# Design review: a nanobody against an HNH domain-containing protein

The target was an HNH domain-containing protein from Pseudomonadota.

Target sequence, possibly a single domain: MPTAIQRHRHQAFQTQSQRCFYCGAPMWETDPSKFAAHFRLSIAEAGHFRCTAEHLVARKDGGKNIGANISAACLFCNRTRHRAANALPSEQFQKKVRQRLKQGKWHPPHILLALHMGISNRPSEE

Starting nanobody, numbered sequentially along the chain: QVQLQESGGGLVQPGGSLRLSCAASGSISEFIAMGWYRQAPGKQRELVAAILISGITFYADSVKGRFTISRDNAKNTVYLQMNSLKPEDTAVYYCTASRLFSFVGYWGQGTQVTVSS

Predicted structure:
């Protein structure tokens, strides 16, 4: 039986059209193989885009495991937000991520290229 | 709705040069990545060159040193300068672009480049 967190993550993943809450990149849930092949990434590179449960209010700050507090975020964004002792509020973090993407500085350039050009190249194999 | 229009293709002798252009309708400030694919008869489509909004470029190994991609944001246009052309460069060249943050991609209809004696 999936946990409540797993159910909320999956529901958010579907509601967000399989895209990361922060960076908008496509994500995968269980098996990176098709994702990696589609975008021509290594399995390790695809790992950055594993769908994770993102607590909008962090657990350490009193955030609960309810659907209203859980979004779907890629592993890279989730891990990066929570690396600091005092994570930025989710809205401020989203603005930071999007500004960094605009500058070409969030994901490594070859991965950013692969994601954007791979989506353009493969309209029917999602 | 974005449309991409390629131009500049044609017939050229080996060692010659062509400059491809790709004009985009709509606001180019929303494109994080633009690039060129090519497809020769009976072959899979391959990425030739790409440019990110930051100015960072990427080239396939087969064209490095011969092709240069550039971007003119004011004209909503991407260029591919192709020098030292070889018969192996013969293909239909497609412009492509991807929007910032939405990861929605667009394709042009293609322009033929033919390199032959």
């Amino acid at each position: 039986m999936p946990t409540a967190i797993q159910r909320h993550r999956h529901q958010a993943f579907q509601t967000q059209s399989q895209r990361c809450f922060y960076c908008g990149a496509p994500m995968w849930e269980t098996d990176p193989s098709k994702f990696a092949a589609h975008f021509r990434l290594s399995i390790a590179e695809a790992g950055h885009f594993r769908c994770t449960a993102e607590h909008l209010v962090a657990r350490k700050d009193g955030g609960k495991n309810i659907g209203a507090n859980i979004s779907a975020a890629c592993l890279f964004c989730n891990r990066t937000r929570h690396r600091a002792a005092n994570a930025l509020p989710s809205e401020q973090f989203q603005k930071k991520v999007r500004q960094r993407l605009k500058q070409g500085k969030w994901h490594p350039p070859h991965i950013l290229l692969a994601l954007h050009m791979g989506i353009s190249n493969r309209p029917s194999e999602e | 709705q974005v449309q991409l229009q390629e131009s500049g293709g044609g017939l050229v002798q080996p060692g010659g040069s062509l400059r491809l252009s790709c004009a985009a309708s709509g606001s180019i400030s929303e494109f994080i990545a633009m690039g060129w694919y090519r497809q020769a008869p009976g072959k899979q489509r391959e990425l030739v060159a790409a440019i990110l909004i930051s100015g960072i470029t990427f080239y396939a190994d087969s064209v490095k040193g011969r092709f240069t991609i550039s971007r003119d944001n004011a004209k909503n246009t991407v260029y591919l300068q192709m020098n030292s052309l070889k018969p192996e460069d013969t293909a239909v060249y497609y412009c492509t672009a991807s929007r910032l943050f939405s990861f929605v991609g667009y394709w042009g209809q293609g322009t033929q480049v033919t390199v032959s004696s």

All structures were computed, and every verdict on binding came from a prediction of interface quality, not from a measurement.

## Round 1: F58->Y/G105->K

F58->Y/G105->K improved the modelled interface and became the working design. In CDR3, binder G105 had only grazed target S120, whereas lysine lay against target M117 and hydrogen-bonded to N121 and the H116 backbone. In CDR2, either ring at position 58 rested on target L113. The lysine's reach seemed the likelier source of the gain, but neither substitution was tested alone.

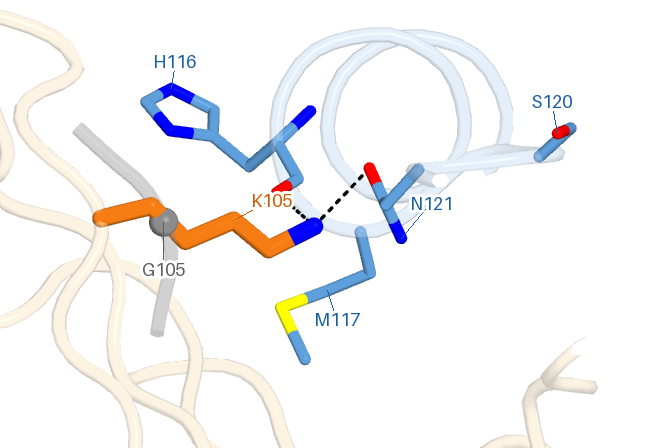
G105->K beside target H116, M117, S120 and N121, with the old side chain gray, the new one orange and target residues blue. Each close-up shows one of several predicted models, with close polar atoms joined by dashes; the description keeps to bonds found in a majority of the models.

## Round 2: L52->V

Predicted affinity decreased with L52->V, so leucine stayed. From CDR2 it had spanned target P109, L112 and L113, while valine reached only L113. One carbon shorter, valine probably left too much of this hydrophobic patch uncovered.

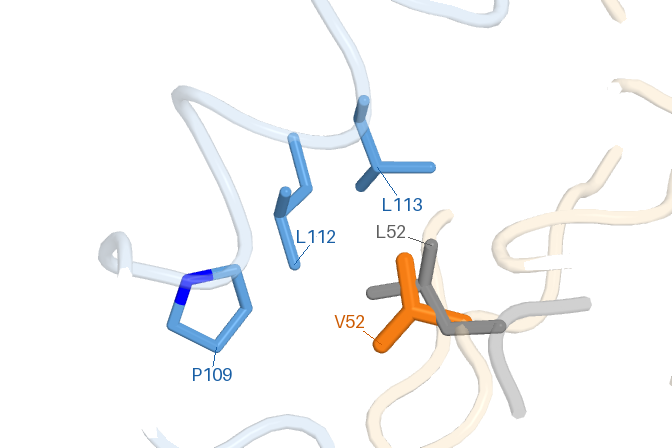
L52->V with target P109, L112 and L113.

## Round 3: Y58->M

Y58->M left predicted affinity about the same and was not adopted. Methionine took over the contact with target L113, suggesting that a flexible nonpolar chain could stand in for the ring. Elsewhere, binder L47 parted from target M117, and binder I53 from target K102, at no evident cost.

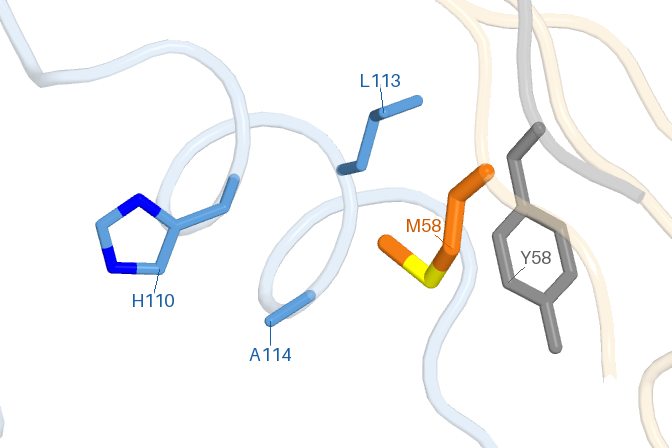
Y58->M near target H110, L113 and A114.

## Round 4: L52->Y/F101->E

L52->Y/F101->E was predicted to diminish binding and was dropped. Binder Y52 gave up target P109, reaching G104 and hydrogen-bonding to the L101 backbone instead. In CDR3, binder F101 had covered target R98, L101 and K102, but glutamate merely brushed G24. A new salt bridge between binder E30 and target K102 did not rescue the pair, and either substitution could have been responsible.

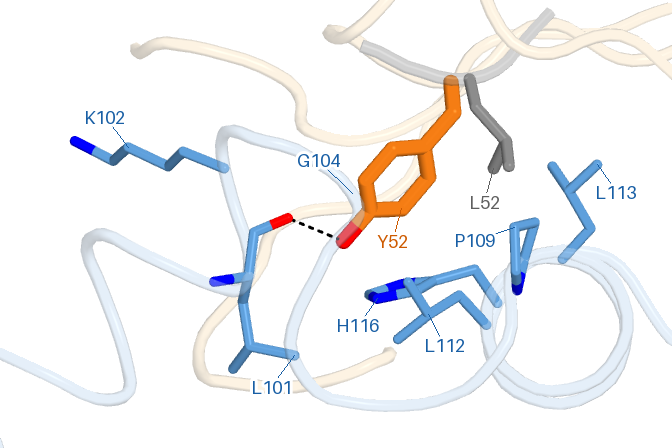
L52->Y among target L101, G104, P109, L112 and L113.

## Round 5: S98->I/F103->I

The modelled interface held roughly steady under S98->I/F103->I, and the working design was retained. Binder I98 still touched target H116 but could not form serine's hydrogen bond. Binder F103 had contacted target R19, G24, A25, P26, L115 and H116; isoleucine kept only R19. The pose shifted, bringing binder F101 onto target Y22 and C23, which may have offset those CDR3 losses.

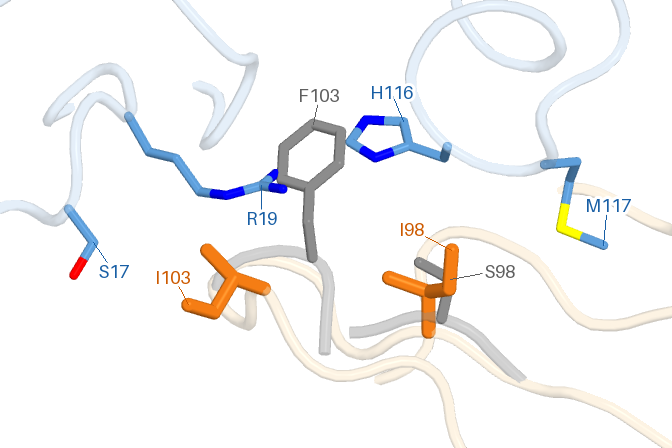
S98->I/F103->I with target S17, R19, H116 and M117, the old binder superimposed on the new pose.

## Round 6: F101->Y

F101->Y made no appreciable difference to predicted binding and was set aside. The binder's ring stayed on target R98 and L101, gaining a hydrogen bond to the R98 backbone while losing K102. The exchange appeared to be an even one.

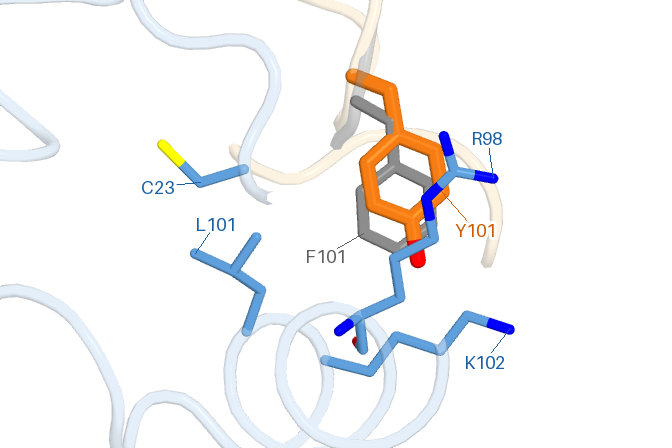
F101->Y beside target C23, R98, L101 and K102.

## Round 7: G35->Y

With G35->Y, the modelled interface deteriorated sharply, and glycine was kept. This CDR1 position had sat just within reach of target M117, whereas tyrosine met L113 in a shifted pose. Binder A33 and A50 lost their contacts with target M117, and binder Y37 lost its hydrogen bond to that residue's backbone. The ring probably took up space that the methionine needed.

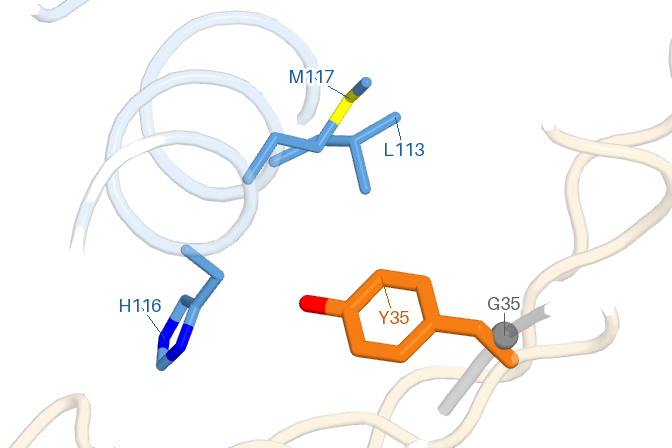
G35->Y with target L113, H116 and M117.

## Round 8: L52->I/L100->Y

Predicted affinity was essentially unchanged by L52->I/L100->Y, which was not carried forward. Unlike valine, binder I52 preserved the contacts with target P109, L112 and L113, consistent with a preference for leucine's size. In CDR3, binder Y100 lay against target L101 and K102, as leucine had.

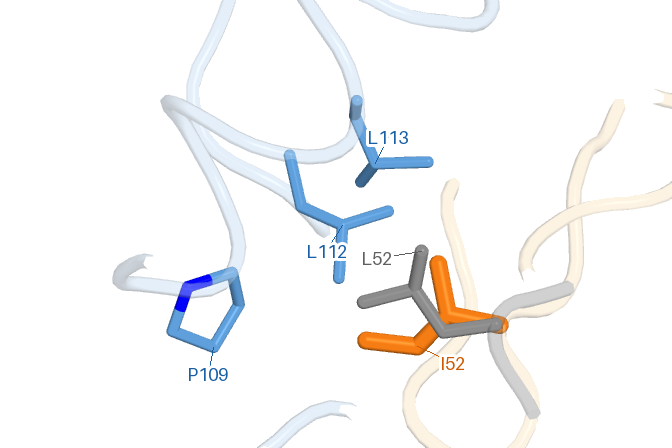
L52->I against target P109, L112 and L113.

## Round 9: L52->W

L52->W lowered predicted affinity and was discarded. Tryptophan retained target L112 and L113, added G104 and H116, and hydrogen-bonded to the L101 backbone. However, both it and binder I56 ended up out of contact with target P109. Valine and tyrosine had also missed that proline, so fitting the patch seemed to matter more than adding contacts around it.

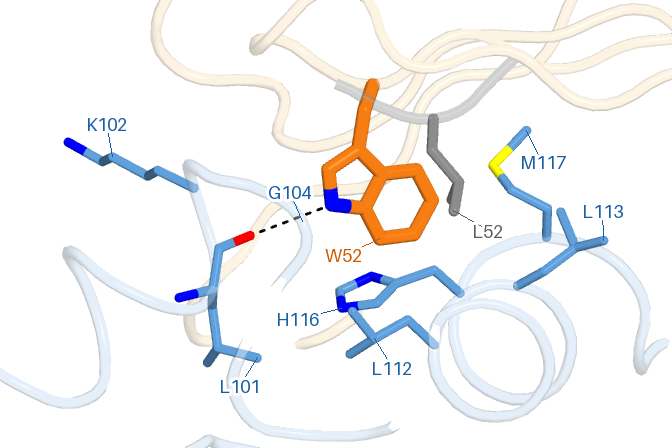
L52->W among target L101, G104, L112, L113 and H116.

## Round 10: I32->A/F101->D

I32->A/F101->D was about neutral for predicted binding, leaving the working design as it was. Binder A32, in CDR1, maintained the contact with target H116. Binder D101 kept target R98 but lost L101 and K102. Compensation may have come from the alanine, from a new salt bridge between binder E30 and target K102, or from a backbone hydrogen bond linking binder S102 to target R19.

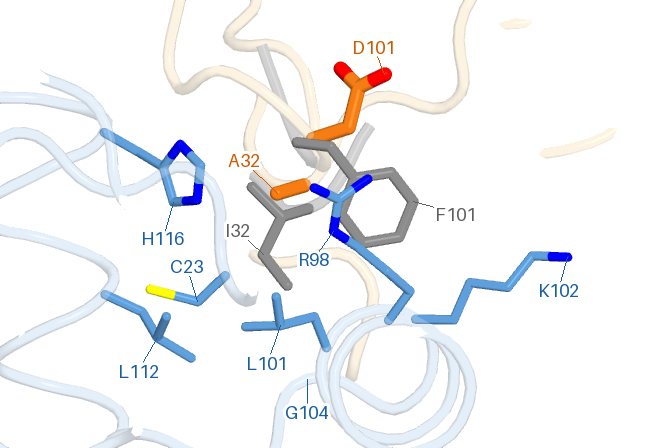
I32->A/F101->D with target R98, L101, K102, L112 and H116.

## Round 11: I28->L/F103->Y

I28->L/F103->Y was predicted to boost binding, and both substitutions entered the working design. Binder Y103 preserved the ring's contacts with target R19, G24, A25, P26, L115 and H116, and added a hydrogen bond to H116. Binder position 28, in CDR1, made no consistent contact before or after. A hydroxyl suits histidine's polar ring, making tyrosine the more plausible contributor, although its effect was not isolated.

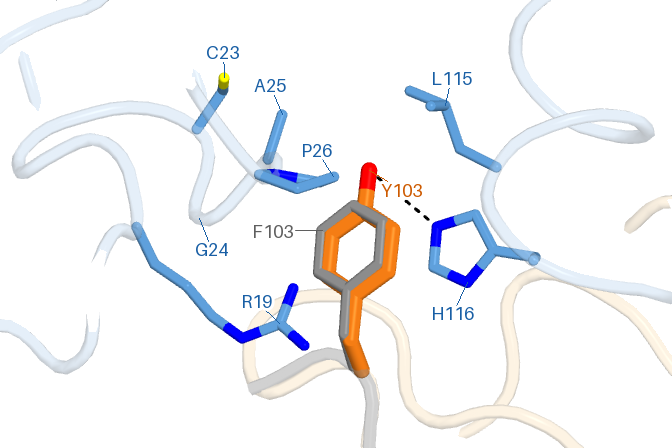
F103->Y with target R19, G24, A25, P26, L115 and H116.

## Round 12: S98->N/Y103->I

The modelled interface deteriorated after S98->N/Y103->I, and neither was kept. Both binder positions lost their hydrogen bonds to target H116, although N98 still touched it, and binder I103 reached only target R19. A similar pair had been tolerated in round 5, but there the pose had shifted and there was no tyrosine hydrogen bond to lose, which might explain the difference.

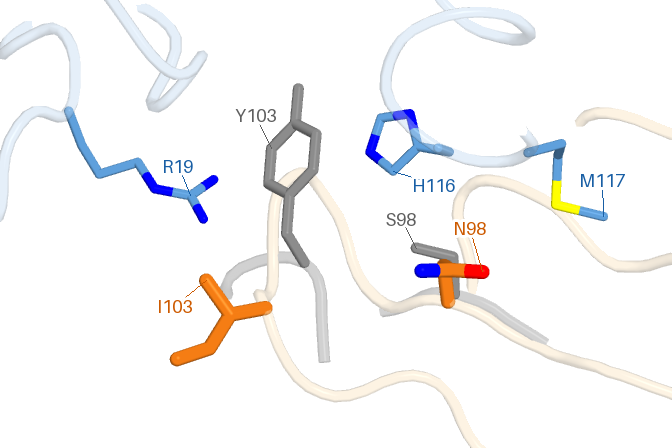
S98->N/Y103->I near target R19, H116 and M117, with the old binder overlaid on the new pose.

## Round 13: L100->D

L100->D had little effect on predicted affinity, so leucine remained. Aspartate gave up the contacts with target L101 and K102, while the binder backbone at R99 and D100 formed hydrogen bonds to target H116. These polar contacts may have balanced the lost packing.

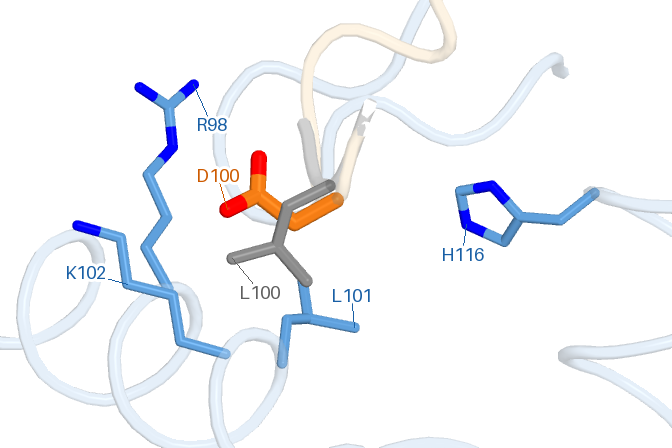
L100->D beside target R98, L101, K102 and H116.

## Round 14: I32->A

Predicted affinity increased with I32->A alone, and it joined the working design. Binder I32 had by now been touching target L101, L112 and H116, whereas alanine touched only H116. Binder K105 left target M117, moving its hydrogen bond from that residue's backbone to the backbone of H116. The contacts did not readily explain the gain, though relief of crowding was one possibility.

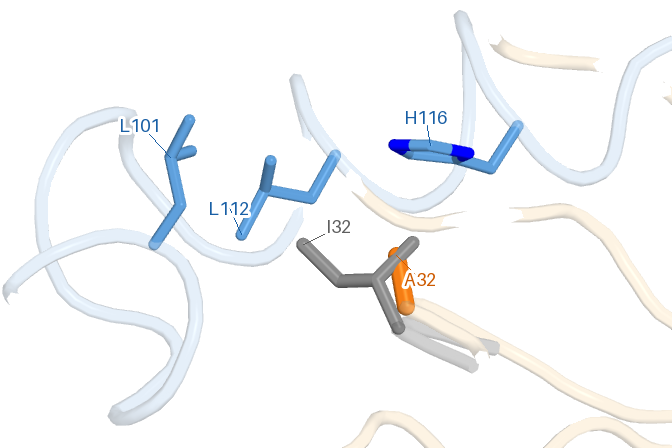
I32->A with target L101, L112 and H116.

## Round 15: S54->R/S98->D

S54->R/S98->D diminished predicted binding and was rejected. In CDR2, arginine settled against target Q103 and G104, which serine had scarcely reached, and binder D98 kept the hydrogen bond to target H116. Binder L52 lost target L112, however, and target M117 exchanged packing against binder T96 for binder Y37. Burying a charge at position 98 may have been costly, but the arginine could not be ruled out.

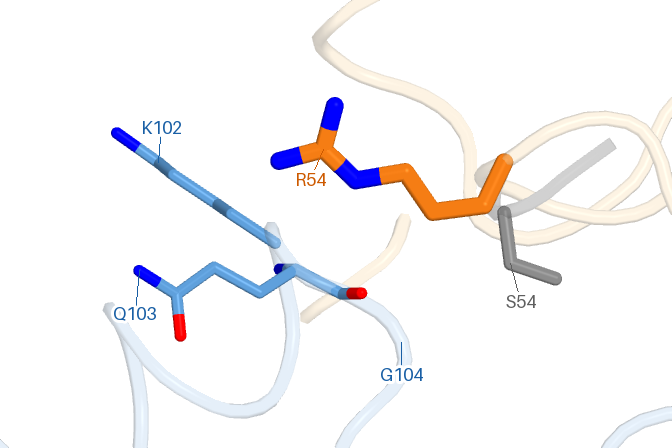
S54->R near target K102, Q103 and G104.

## Round 16: A50->I

A50->I caused a large decrease in predicted affinity, and alanine stayed. This CDR2 residue had touched target M117, but isoleucine met L113 instead. Binder A33 and T96 also lost target M117, and the hydrogen bond from binder Y37 to its backbone disappeared. As in round 7, added bulk apparently displaced the methionine, and new contacts with target I119 and N121 did not compensate.

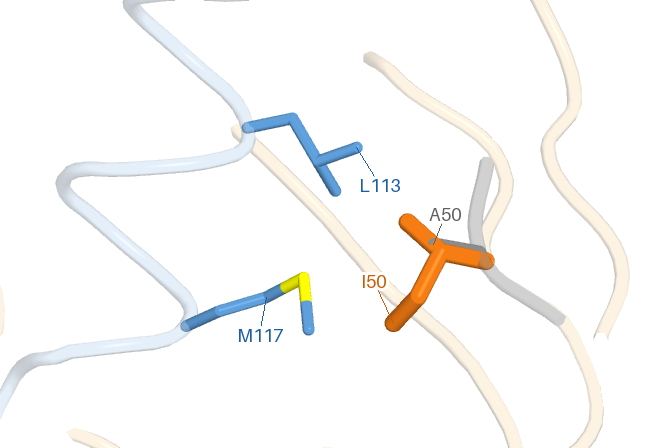
A50->I with target L113 and M117.

## Round 17: A33->M/S98->L

Under A33->M/S98->L the modelled interface deteriorated severely, and the working design stood. Binder position 33, in CDR1, moved from target M117 to L113 and H116, while binder L98 touched H116 without serine's hydrogen bond. The pose shifted, separating target M117 from binder T96 and breaking its backbone hydrogen bond with binder Y37. The resemblance to rounds 7 and 16 pointed to crowding by binder M33, although the leucine may have contributed.

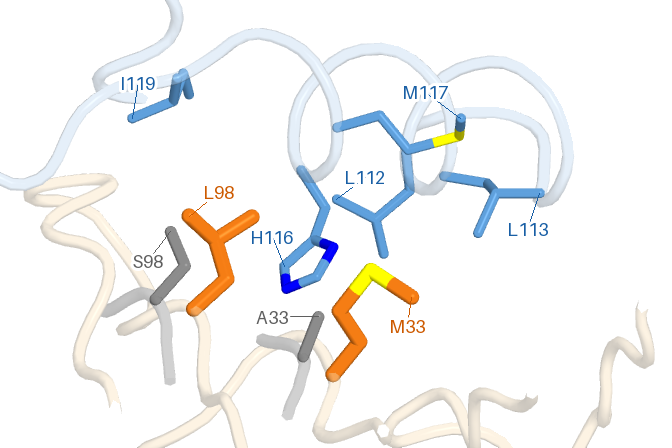
A33->M/S98->L among target L112, L113, H116, M117 and I119.

## The final design

The best design came from round 14 and carried I28->L/I32->A/F58->Y/F103->Y/G105->K. Its interface was modelled with confidence, and its predicted binding was far better than that of the starting nanobody.

Final sequence: QVQLQESGGGLVQPGGSLRLSCAASGSLSEFAAMGWYRQAPGKQRELVAAILISGITYYADSVKGRFTISRDNAKNTVYLQMNSLKPEDTAVYYCTASRLFSYVKYWGQGTQVTVSS

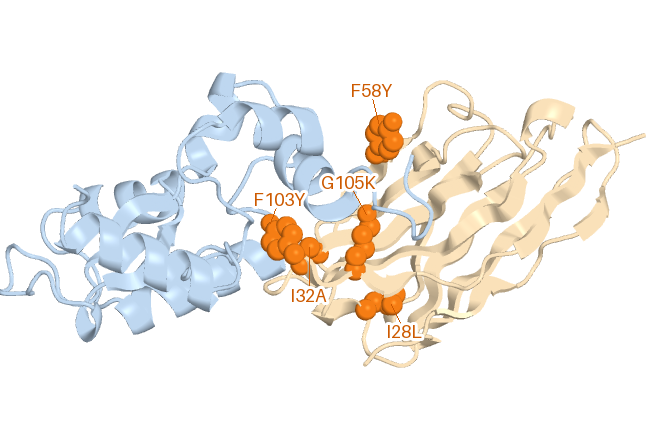
The whole final complex, with the target pale blue, the binder pale orange and side chains that differ from the start as orange spheres.

## What this target wants from a binder

Above all, the predictions favored room for target M117. Binder A33, L47, A50 and T96 surrounded it, while framework Y37 hydrogen-bonded to the target backbone at M117 and G118. Every large deterioration involved enlarging binder G35, A50 or A33, the last as part of a pair.

Around target H116, they favored a small residue at binder position 32 and well-placed hydrogen-bonding groups: serine at 98, tyrosine at 103 and lysine at 105, although the evidence for those three came from paired substitutions. The target's P109, L112 and L113 patch suited a medium aliphatic side chain, leucine or isoleucine, at binder position 52.

Binder positions 58, 100 and 101 were more permissive, with 58 accepting methionine and the other two tolerating tyrosine or aspartate in the settings tried. The predictions argued against shortening position 52 or making it aromatic, offered no gain from replacing binder S98, and weighed most heavily against filling the space around target M117.